# Varying a minibinder against an HTH marR-type domain-containing protein

Our target was an HTH marR-type domain-containing protein.

Target sequence: MPTDDDLRFDDGEATPQRLRGQLSRLLGLTAAQTHRVAGDALGAVGAHKDHFISLAALDEFGPLSQAKLSSHTRIYTSDLVAVLARLEQDGYVSRAPDPADKRRNVVTITDRGRTRLTELDGILAVVNERILAPLEQAERAQLFDLLRRIGGSAARA

Starting binder: GYEELVEAAKKATPDNPEQFEAFLKEAEKTLKEGKKKGMSEEAMLHIIKLHVDILQEARRAAQ

A model of the two together, with the target as the first chain:
């Protein structure tokens, strides 16, 4: 009997011919597999993609209100409450009074948070290497270029 | 630990000493650079384990 892994991605002869040329389906199946691999790798160290995304945004853009962090990360504010609570509990972020309104707080990444971000970045870099392993180096660069071009074209449609 | 990961990588590359040596170089780089950046041993070993996973997956694909 096939396992769940056996049924997640199948673009071979078991797939009806009309579907095998369907780009949106192929991209969706591929994305699901890459998300699973990355999620498993982060989960093994007690992390989640939203932890990485939030730390990355805070490291790049500096202290942010929760609303601005939500805008940068595209994580809904309701989900971000739990994310930030966990990051603060672990010492990766802190809250500080907003200089323009001391009654409001901004979220700031800590030195421990920068170290955590570095750890998660290293993990995800190897995940990328694993996902891209079937491709030669020139093919990897081409894949990114092709995906960016398709994504740009679709946005104008 | 590290010794167990090195042994697993060696077993995954029985006929490819160049691939094993590349793994060792990358693993030592991970430890050296990770220590300088203050990374936990757990995170560094996990990164090395992911490289072992790559070798093991490559071996299974060749069988």
């Amino acid at each position: 009997m096939p396992t769940d892994d056996d049924l997640r991605f199948d673009d071979g002869e078991a797939t009806p011919q009309r579907l095998r040329g369907q780009l949106s389906r192929l991209l969706g199946l591929t994305a699901a597999q890459t998300h699973r691999v990355a999620g498993d790798a982060l989960g093994a160290v007690g992390a989640h993609k939203d932890h990485f995304i939030s730390l990355a945004a805070l490291d790049e853009f500096g202290p942010l209100s929760q609303a601005k962090l939500s805008s940068h990360t595209r994580i809904y504010t309701s989900d971000l409450v739990a994310v930030l609570a966990r990051l603060e509990q672990d010492g990766y972020v802190s809250r500080a009074p907003d200089p323009a309104d001391k009654r409001r707080n901004v979220v700031t990444i800590t030195d421990r948070g920068r170290t955590r971000l570095t750890e998660l970045d290293g993990i995800l870099a190897v995940v990328n290497e694993r996902i891209l392993a079937p491709l030669e180096q020139a093919e990897r660069a081409q894949l990114f270029d092709l995906l960016r071009r398709i994504g740009g074209s679709a946005a104008r449609a | 630990g590290y010794e167990e990961l090195v042994e697993a990588a060696k077993k995954a590359t029985p006929d490819n000493p160049e691939q094993f040596e590349a793994f060792l170089k990358e693993a030592e780089k991970t430890l050296k650079e990770g220590k300088k950046k203050g990374m936990s041993e757990e995170a560094m070993l996990h990164i090395i384990k992911l490289h072992v996973d790559i070798l093991q997956e490559a071996r299974r694909a060749a069988q």

The structures and outcomes you will hear about were all computed, and none was measured.

## 1. Position 47

Given I to R at binder position 47, the model expected greatly diminished binding. The isoleucine, on helix 3, had rested against the target's G122 and I123, whereas the arginine variant could not be placed reliably. That uncharged patch presumably offered little to a long, charged side chain. The starting sequence remained our working design.

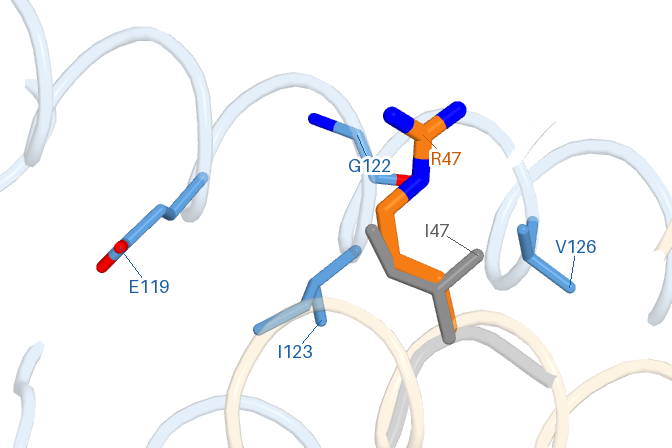
I to R at position 47, overlaid on the earlier pose, with the old side chain gray, the new one orange, and target E119, G122, I123 and V126 blue. Each close-up shows one of several predicted models, with close polar atoms joined by dashes; only those that persist from model to model count as bonds in the text.

## 2. Position 26

For the variant with E to Q at position 26, predicted binding persisted essentially unchanged. Neither side chain at this helix 2 position made steady contact with the target, which may explain why losing the charge mattered so little. We kept the glutamate.

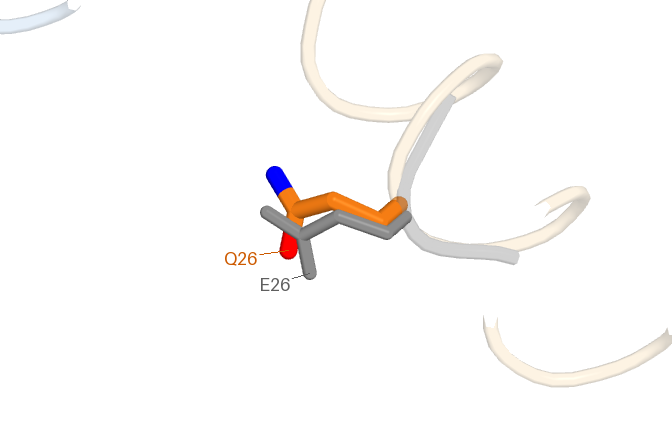
E to Q at position 26, with no target residue near enough to draw.

## 3. Position 40

Judged against the working design, S to D at position 40 gave a looser predicted hold. This loop serine had made two hydrogen bonds with the target's E119, one involving backbone. The variant had no dependable pose, but aspartate would plausibly repel that glutamate. Serine stayed.

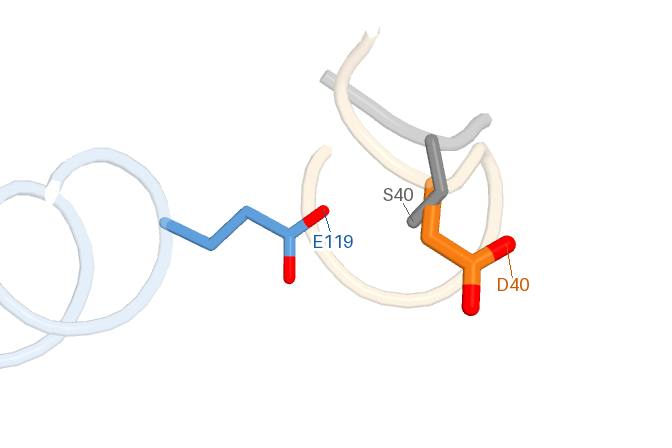
S to D at position 40, beside target E119.

## 4. Position 50

With L to F at position 50, the binder was expected to bind far less tightly. From the middle of helix 3, leucine had nestled among the target's A41, I123 and V126. Phenylalanine is also hydrophobic, but its rigid ring may have been too bulky, and no convincing bound arrangement emerged. We kept leucine.

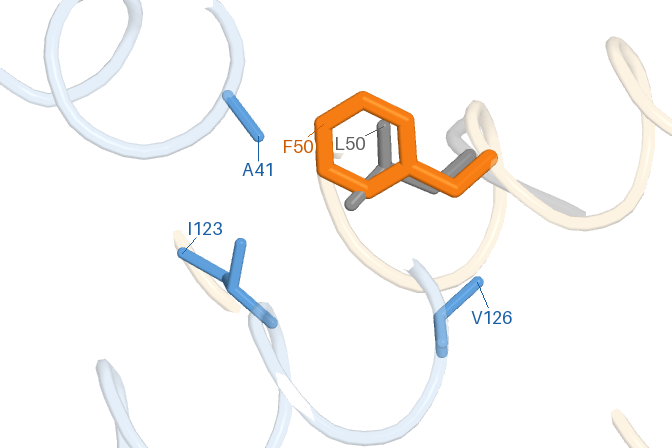
L to F at position 50, among target A41, I123 and V126.

## 5. Positions 38 and 54

What G to I at position 38 and I to L at position 54 did to predicted binding was weaken it. The loop glycine had only grazed the target's T115, while the helix 3 isoleucine had leaned on its E129 and R130. The variant's placement was uncertain. Perhaps the loop needed glycine's flexibility, or perhaps leucine fitted less well; we could not separate the two, and neither mutation went forward.

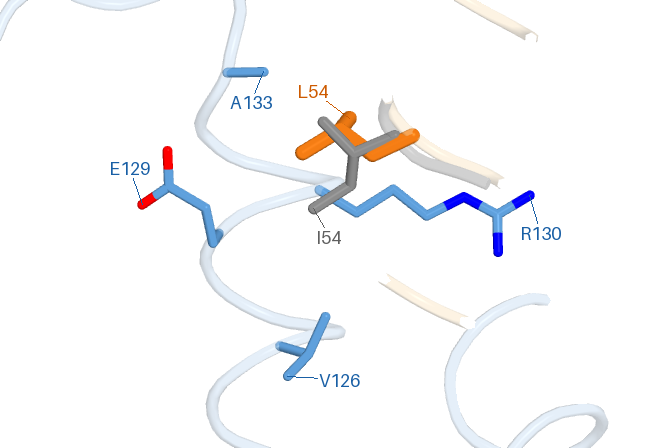
I to L at position 54, near target V126, E129, R130 and A133.

## 6. Position 46

Given H to K at position 46, the model expected diminished binding. This helix 3 histidine had hydrogen-bonded to the backbone of the target's A41 and touched its A44, V45 and I123. Lysine left the pose unresolved, possibly because its charge was unwelcome among those nonpolar residues. The working design stood.

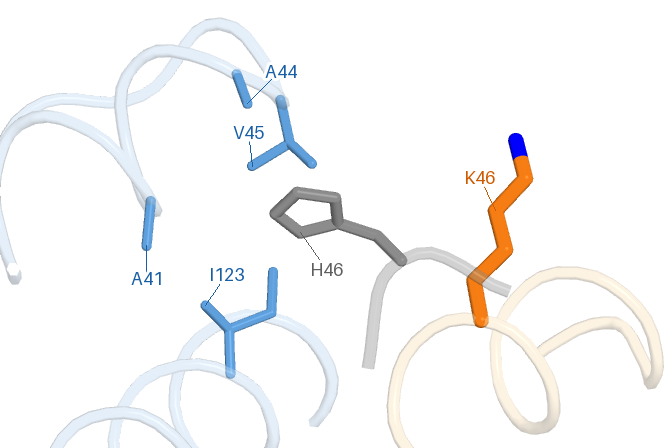
H to K at position 46, facing target A41, A44, V45 and I123.

## 7. Positions 42 and 47

For the variant with E to L at position 42 and I to M at position 47, predicted binding improved. Both positions lay on helix 3. Leucine reached the target's V45, where glutamate had made no lasting contact, and methionine kept the target's G122 and I123 while adding V126.

There were costs: the binder's H46 lost its hydrogen bond, and both it and L50 lost touch with the target's I123. The new hydrophobic contacts may have outweighed these losses, though neither mutation could be credited alone. Both entered the working design.

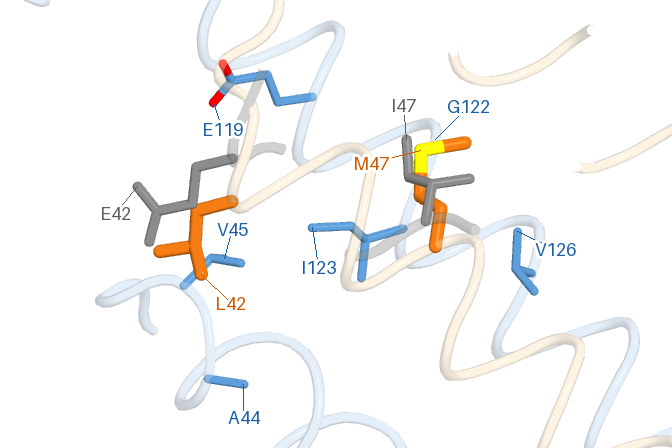
E to L at position 42 and I to M at position 47, with target residues including V45, G122, I123 and V126.

## 8. Positions 50 and 57

Judged against this working design, L to F at position 50 with E to R at position 57 gave a much looser predicted hold. Leucine had contacted the target's A41 and V126, and glutamate, farther along helix 3, had formed a salt bridge with its R130. No trustworthy pose remained. Phenylalanine had already fared badly alone, and setting arginine opposite arginine may have added repulsion. We kept neither.

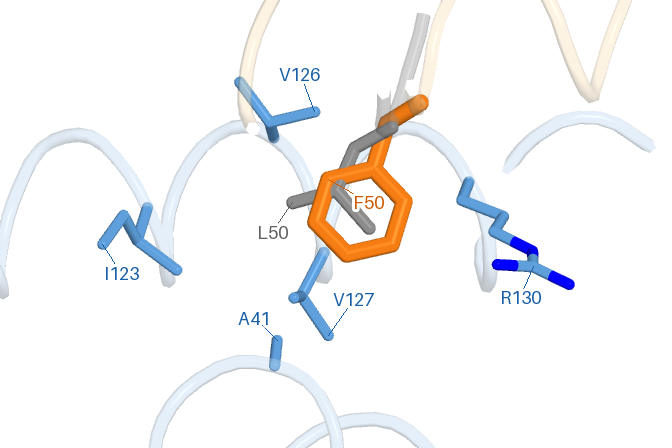
L to F at position 50, with target A41, I123, V126, V127 and R130.

## 9. Position 42

With L to Y at position 42, the binder was expected to bind less tightly. Tyrosine preserved the contact with the target's V45 and added a hydrogen bond to the backbone of its A44, but the binder's H46 came away from the target's A41. The ring may have shifted the neighboring packing. Notice that an extra hydrogen bond did not guarantee a better design. Leucine stayed.

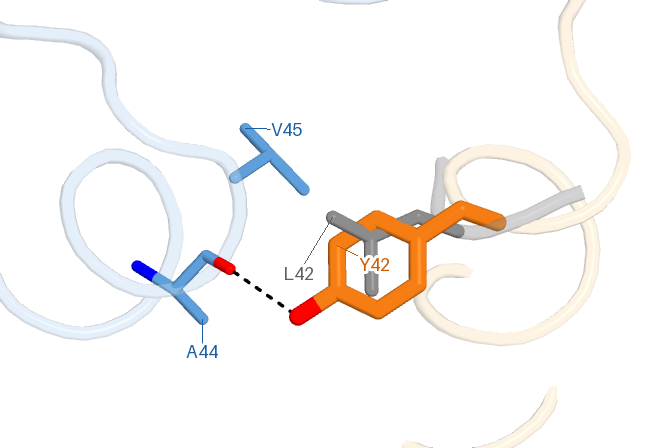
L to Y at position 42, beside target A44 and V45.

## 10. Position 46

What H to V at position 46 did to predicted binding was strengthen it greatly. Histidine had lain against the target's A41, A44 and V45; valine met A41 and I123. The binder's L50 also reached the target's V127, although its E57 lost both packing and the salt bridge with the target's R130. My reading is that a compact, nonpolar side chain let the helix seat more snugly. Valine joined the working design.

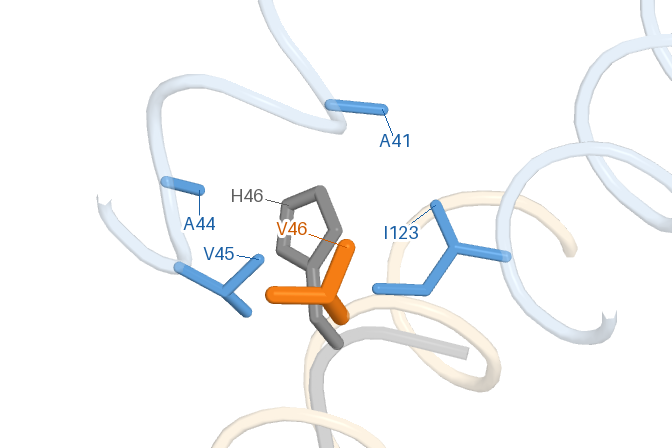
H to V at position 46, facing target A41, A44, V45 and I123.

## 11. Position 53

Given D to K at position 53, the model expected largely unaltered binding. This helix 3 aspartate had formed a salt bridge with the target's R130. Lysine still lay against that arginine but brought a like charge close. Meanwhile the binder's E57 regained its packing and salt bridge there, which may have compensated. We kept aspartate.

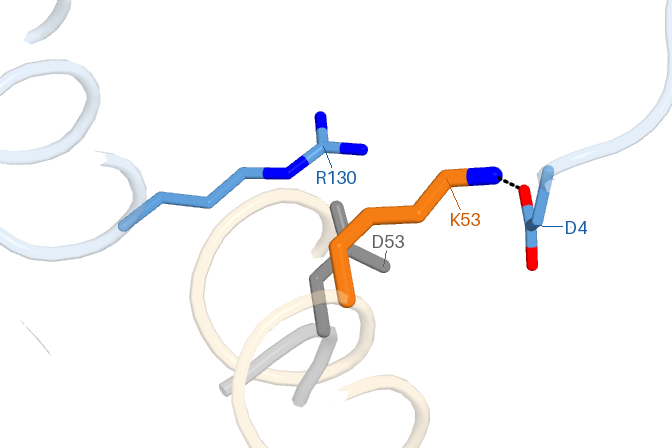
D to K at position 53, with target D4 and R130.

## 12. Position 42

For the variant with L to K at position 42, predicted binding stayed about the same. Leucine had pressed on the target's V45, whereas lysine only brushed A44 and V45. Elsewhere, the binder's I54 picked up the target's A133. Close packing from position 42 therefore seemed dispensable in this design, though leucine was retained.

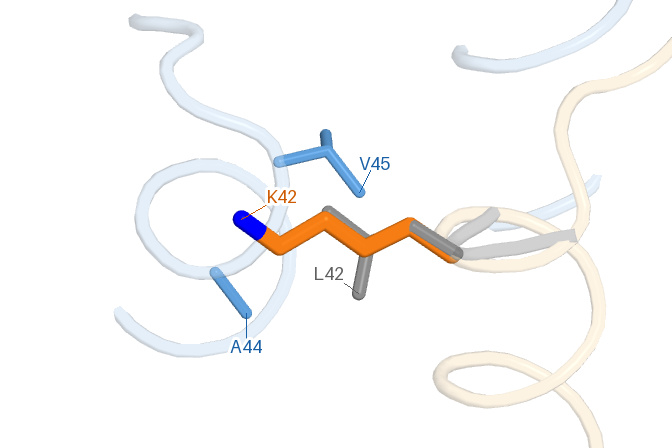
L to K at position 42, beside target A44 and V45.

## 13. Position 56

Judged against the working design, Q to E at position 56 left the predicted hold neither noticeably firmer nor looser. Although on helix 3, neither residue engaged the target steadily, so the added charge probably had little to act on. Glutamine stayed.

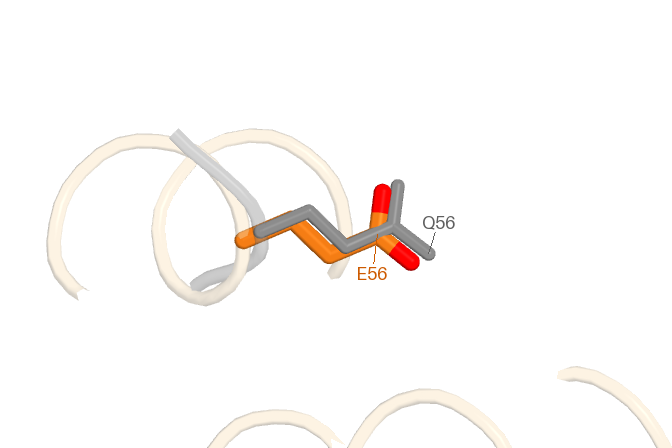
Q to E at position 56, with no target residue near enough to draw.

## 14. Position 39

With M to S at position 39, the binder was expected to bind much less tightly. Methionine had reached from the loop to lie across the target's T118 and E119, and with serine the model could not settle on a pose. Even polar residues offer carbon atoms to pack against, and serine was likely too short to cover them. We kept methionine.

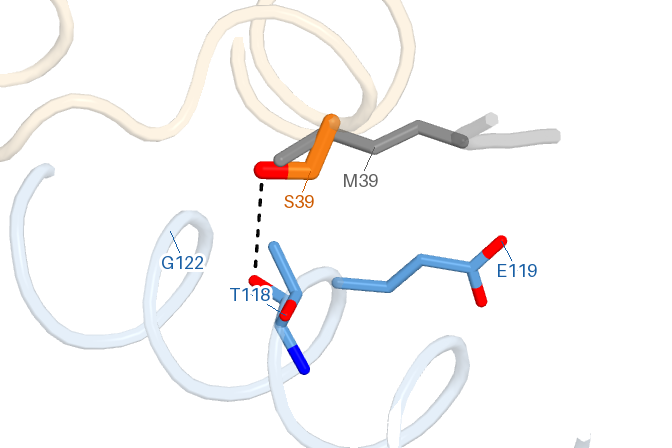
M to S at position 39, near target T118, E119 and G122.

## 15. Positions 46 and 54

What V to M at position 46 and I to M at position 54 did to predicted binding was weaken it. The binder's M46 kept the target's A41 and I123 and added V45, while its M54 kept the target's E129 and R130. The binder's E57 even recovered its salt bridge, so the contacts did not explain the result. Neither mutation was retained.

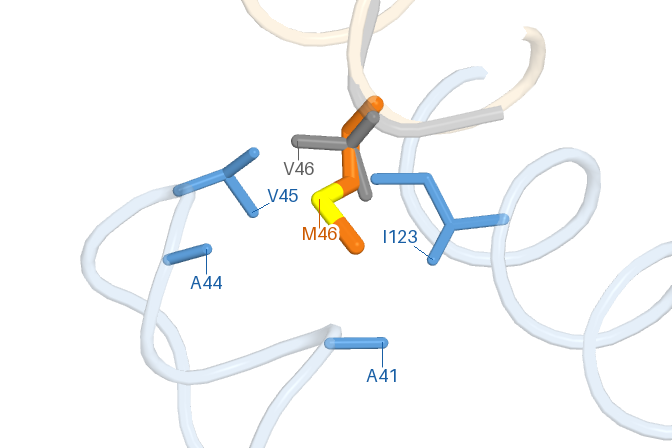
V to M at position 46, facing target A41, A44, V45 and I123.

## 16. Positions 46 and 47

Given V to Y at position 46 and M to I at position 47, the model expected sharply diminished binding. Tyrosine added the target's A44 and V45 to valine's contacts, while isoleucine gave up V126. The binder's L42 lost the target's V45, its L50 exchanged the target's V127 for I123, and its E57 again paired with the target's R130. The ring may have displaced the helix, or methionine's reach may have been missed. The working design stood.

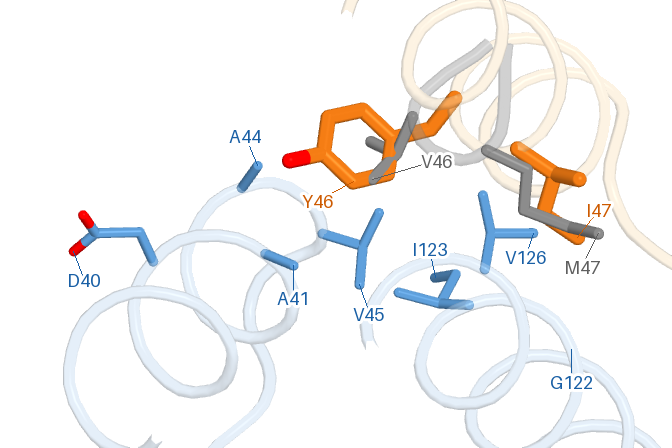
V to Y at position 46 and M to I at position 47, with target residues including A41, A44, V45, I123 and V126.

## 17. Position 57

For the variant with E to D at position 57, predicted binding improved. Glutamate had lacked a steady partner in the working design, whereas aspartate formed a salt bridge with the target's R130. The shorter side chain may have held its charge in a better place, even though the binder's R60 now also lay near that arginine. We carried aspartate forward.

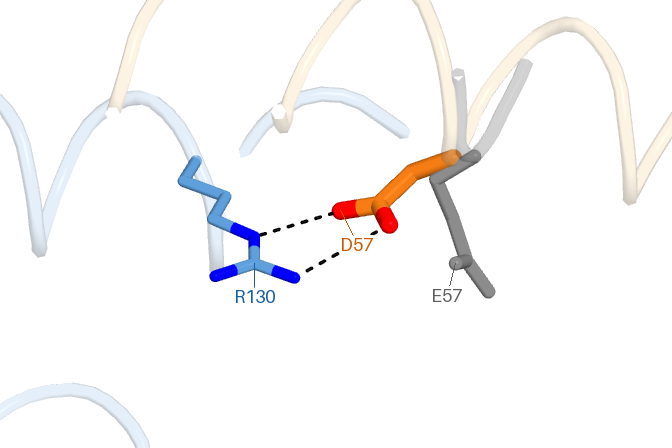
E to D at position 57, beside target R130.

## What the predictions favored

The best design combined E to L at position 42, H to V at position 46, I to M at position 47 and E to D at position 57. Its predicted binding was far better than the starting binder's, and its interface was modelled with confidence.

Final binder: GYEELVEAAKKATPDNPEQFEAFLKEAEKTLKEGKKKGMSELAMLVMIKLHVDILQDARRAAQ

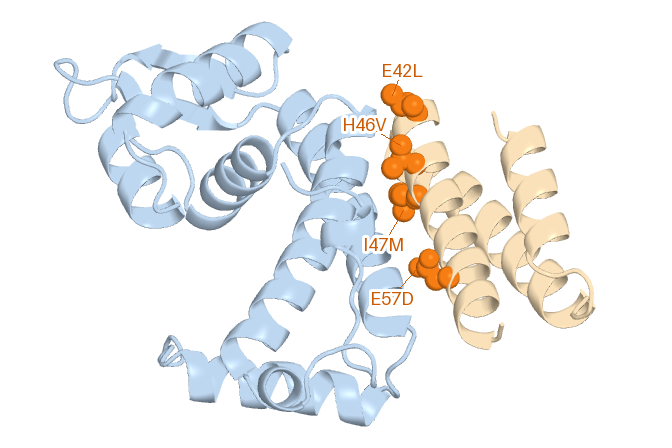
The final complex, with the target pale blue, the binder pale orange, and side chains that differ from the start as orange spheres.

So what did this target want? In the binder's loop, the predictions favored a long, nonpolar M39 against the target's T118 and E119, with S40 supplying hydrogen bonds. Along helix 3, they favored a hydrophobic center of compact V46, flexible M47 and L50, covering the target's A41, V45, G122, I123, V126 and V127. Binder position 42 was more forgiving, accepting leucine or lysine. Toward the helix's end, they favored I54 and the acidic D53 and D57 around the target's R130, although position 53 tolerated lysine while position 57 was glutamate.

They argued against shrinking binder position 39 to serine, putting aspartate at 40, placing positive charge at 46 or 47, and introducing large aromatic rings at 42, 50 and possibly 46.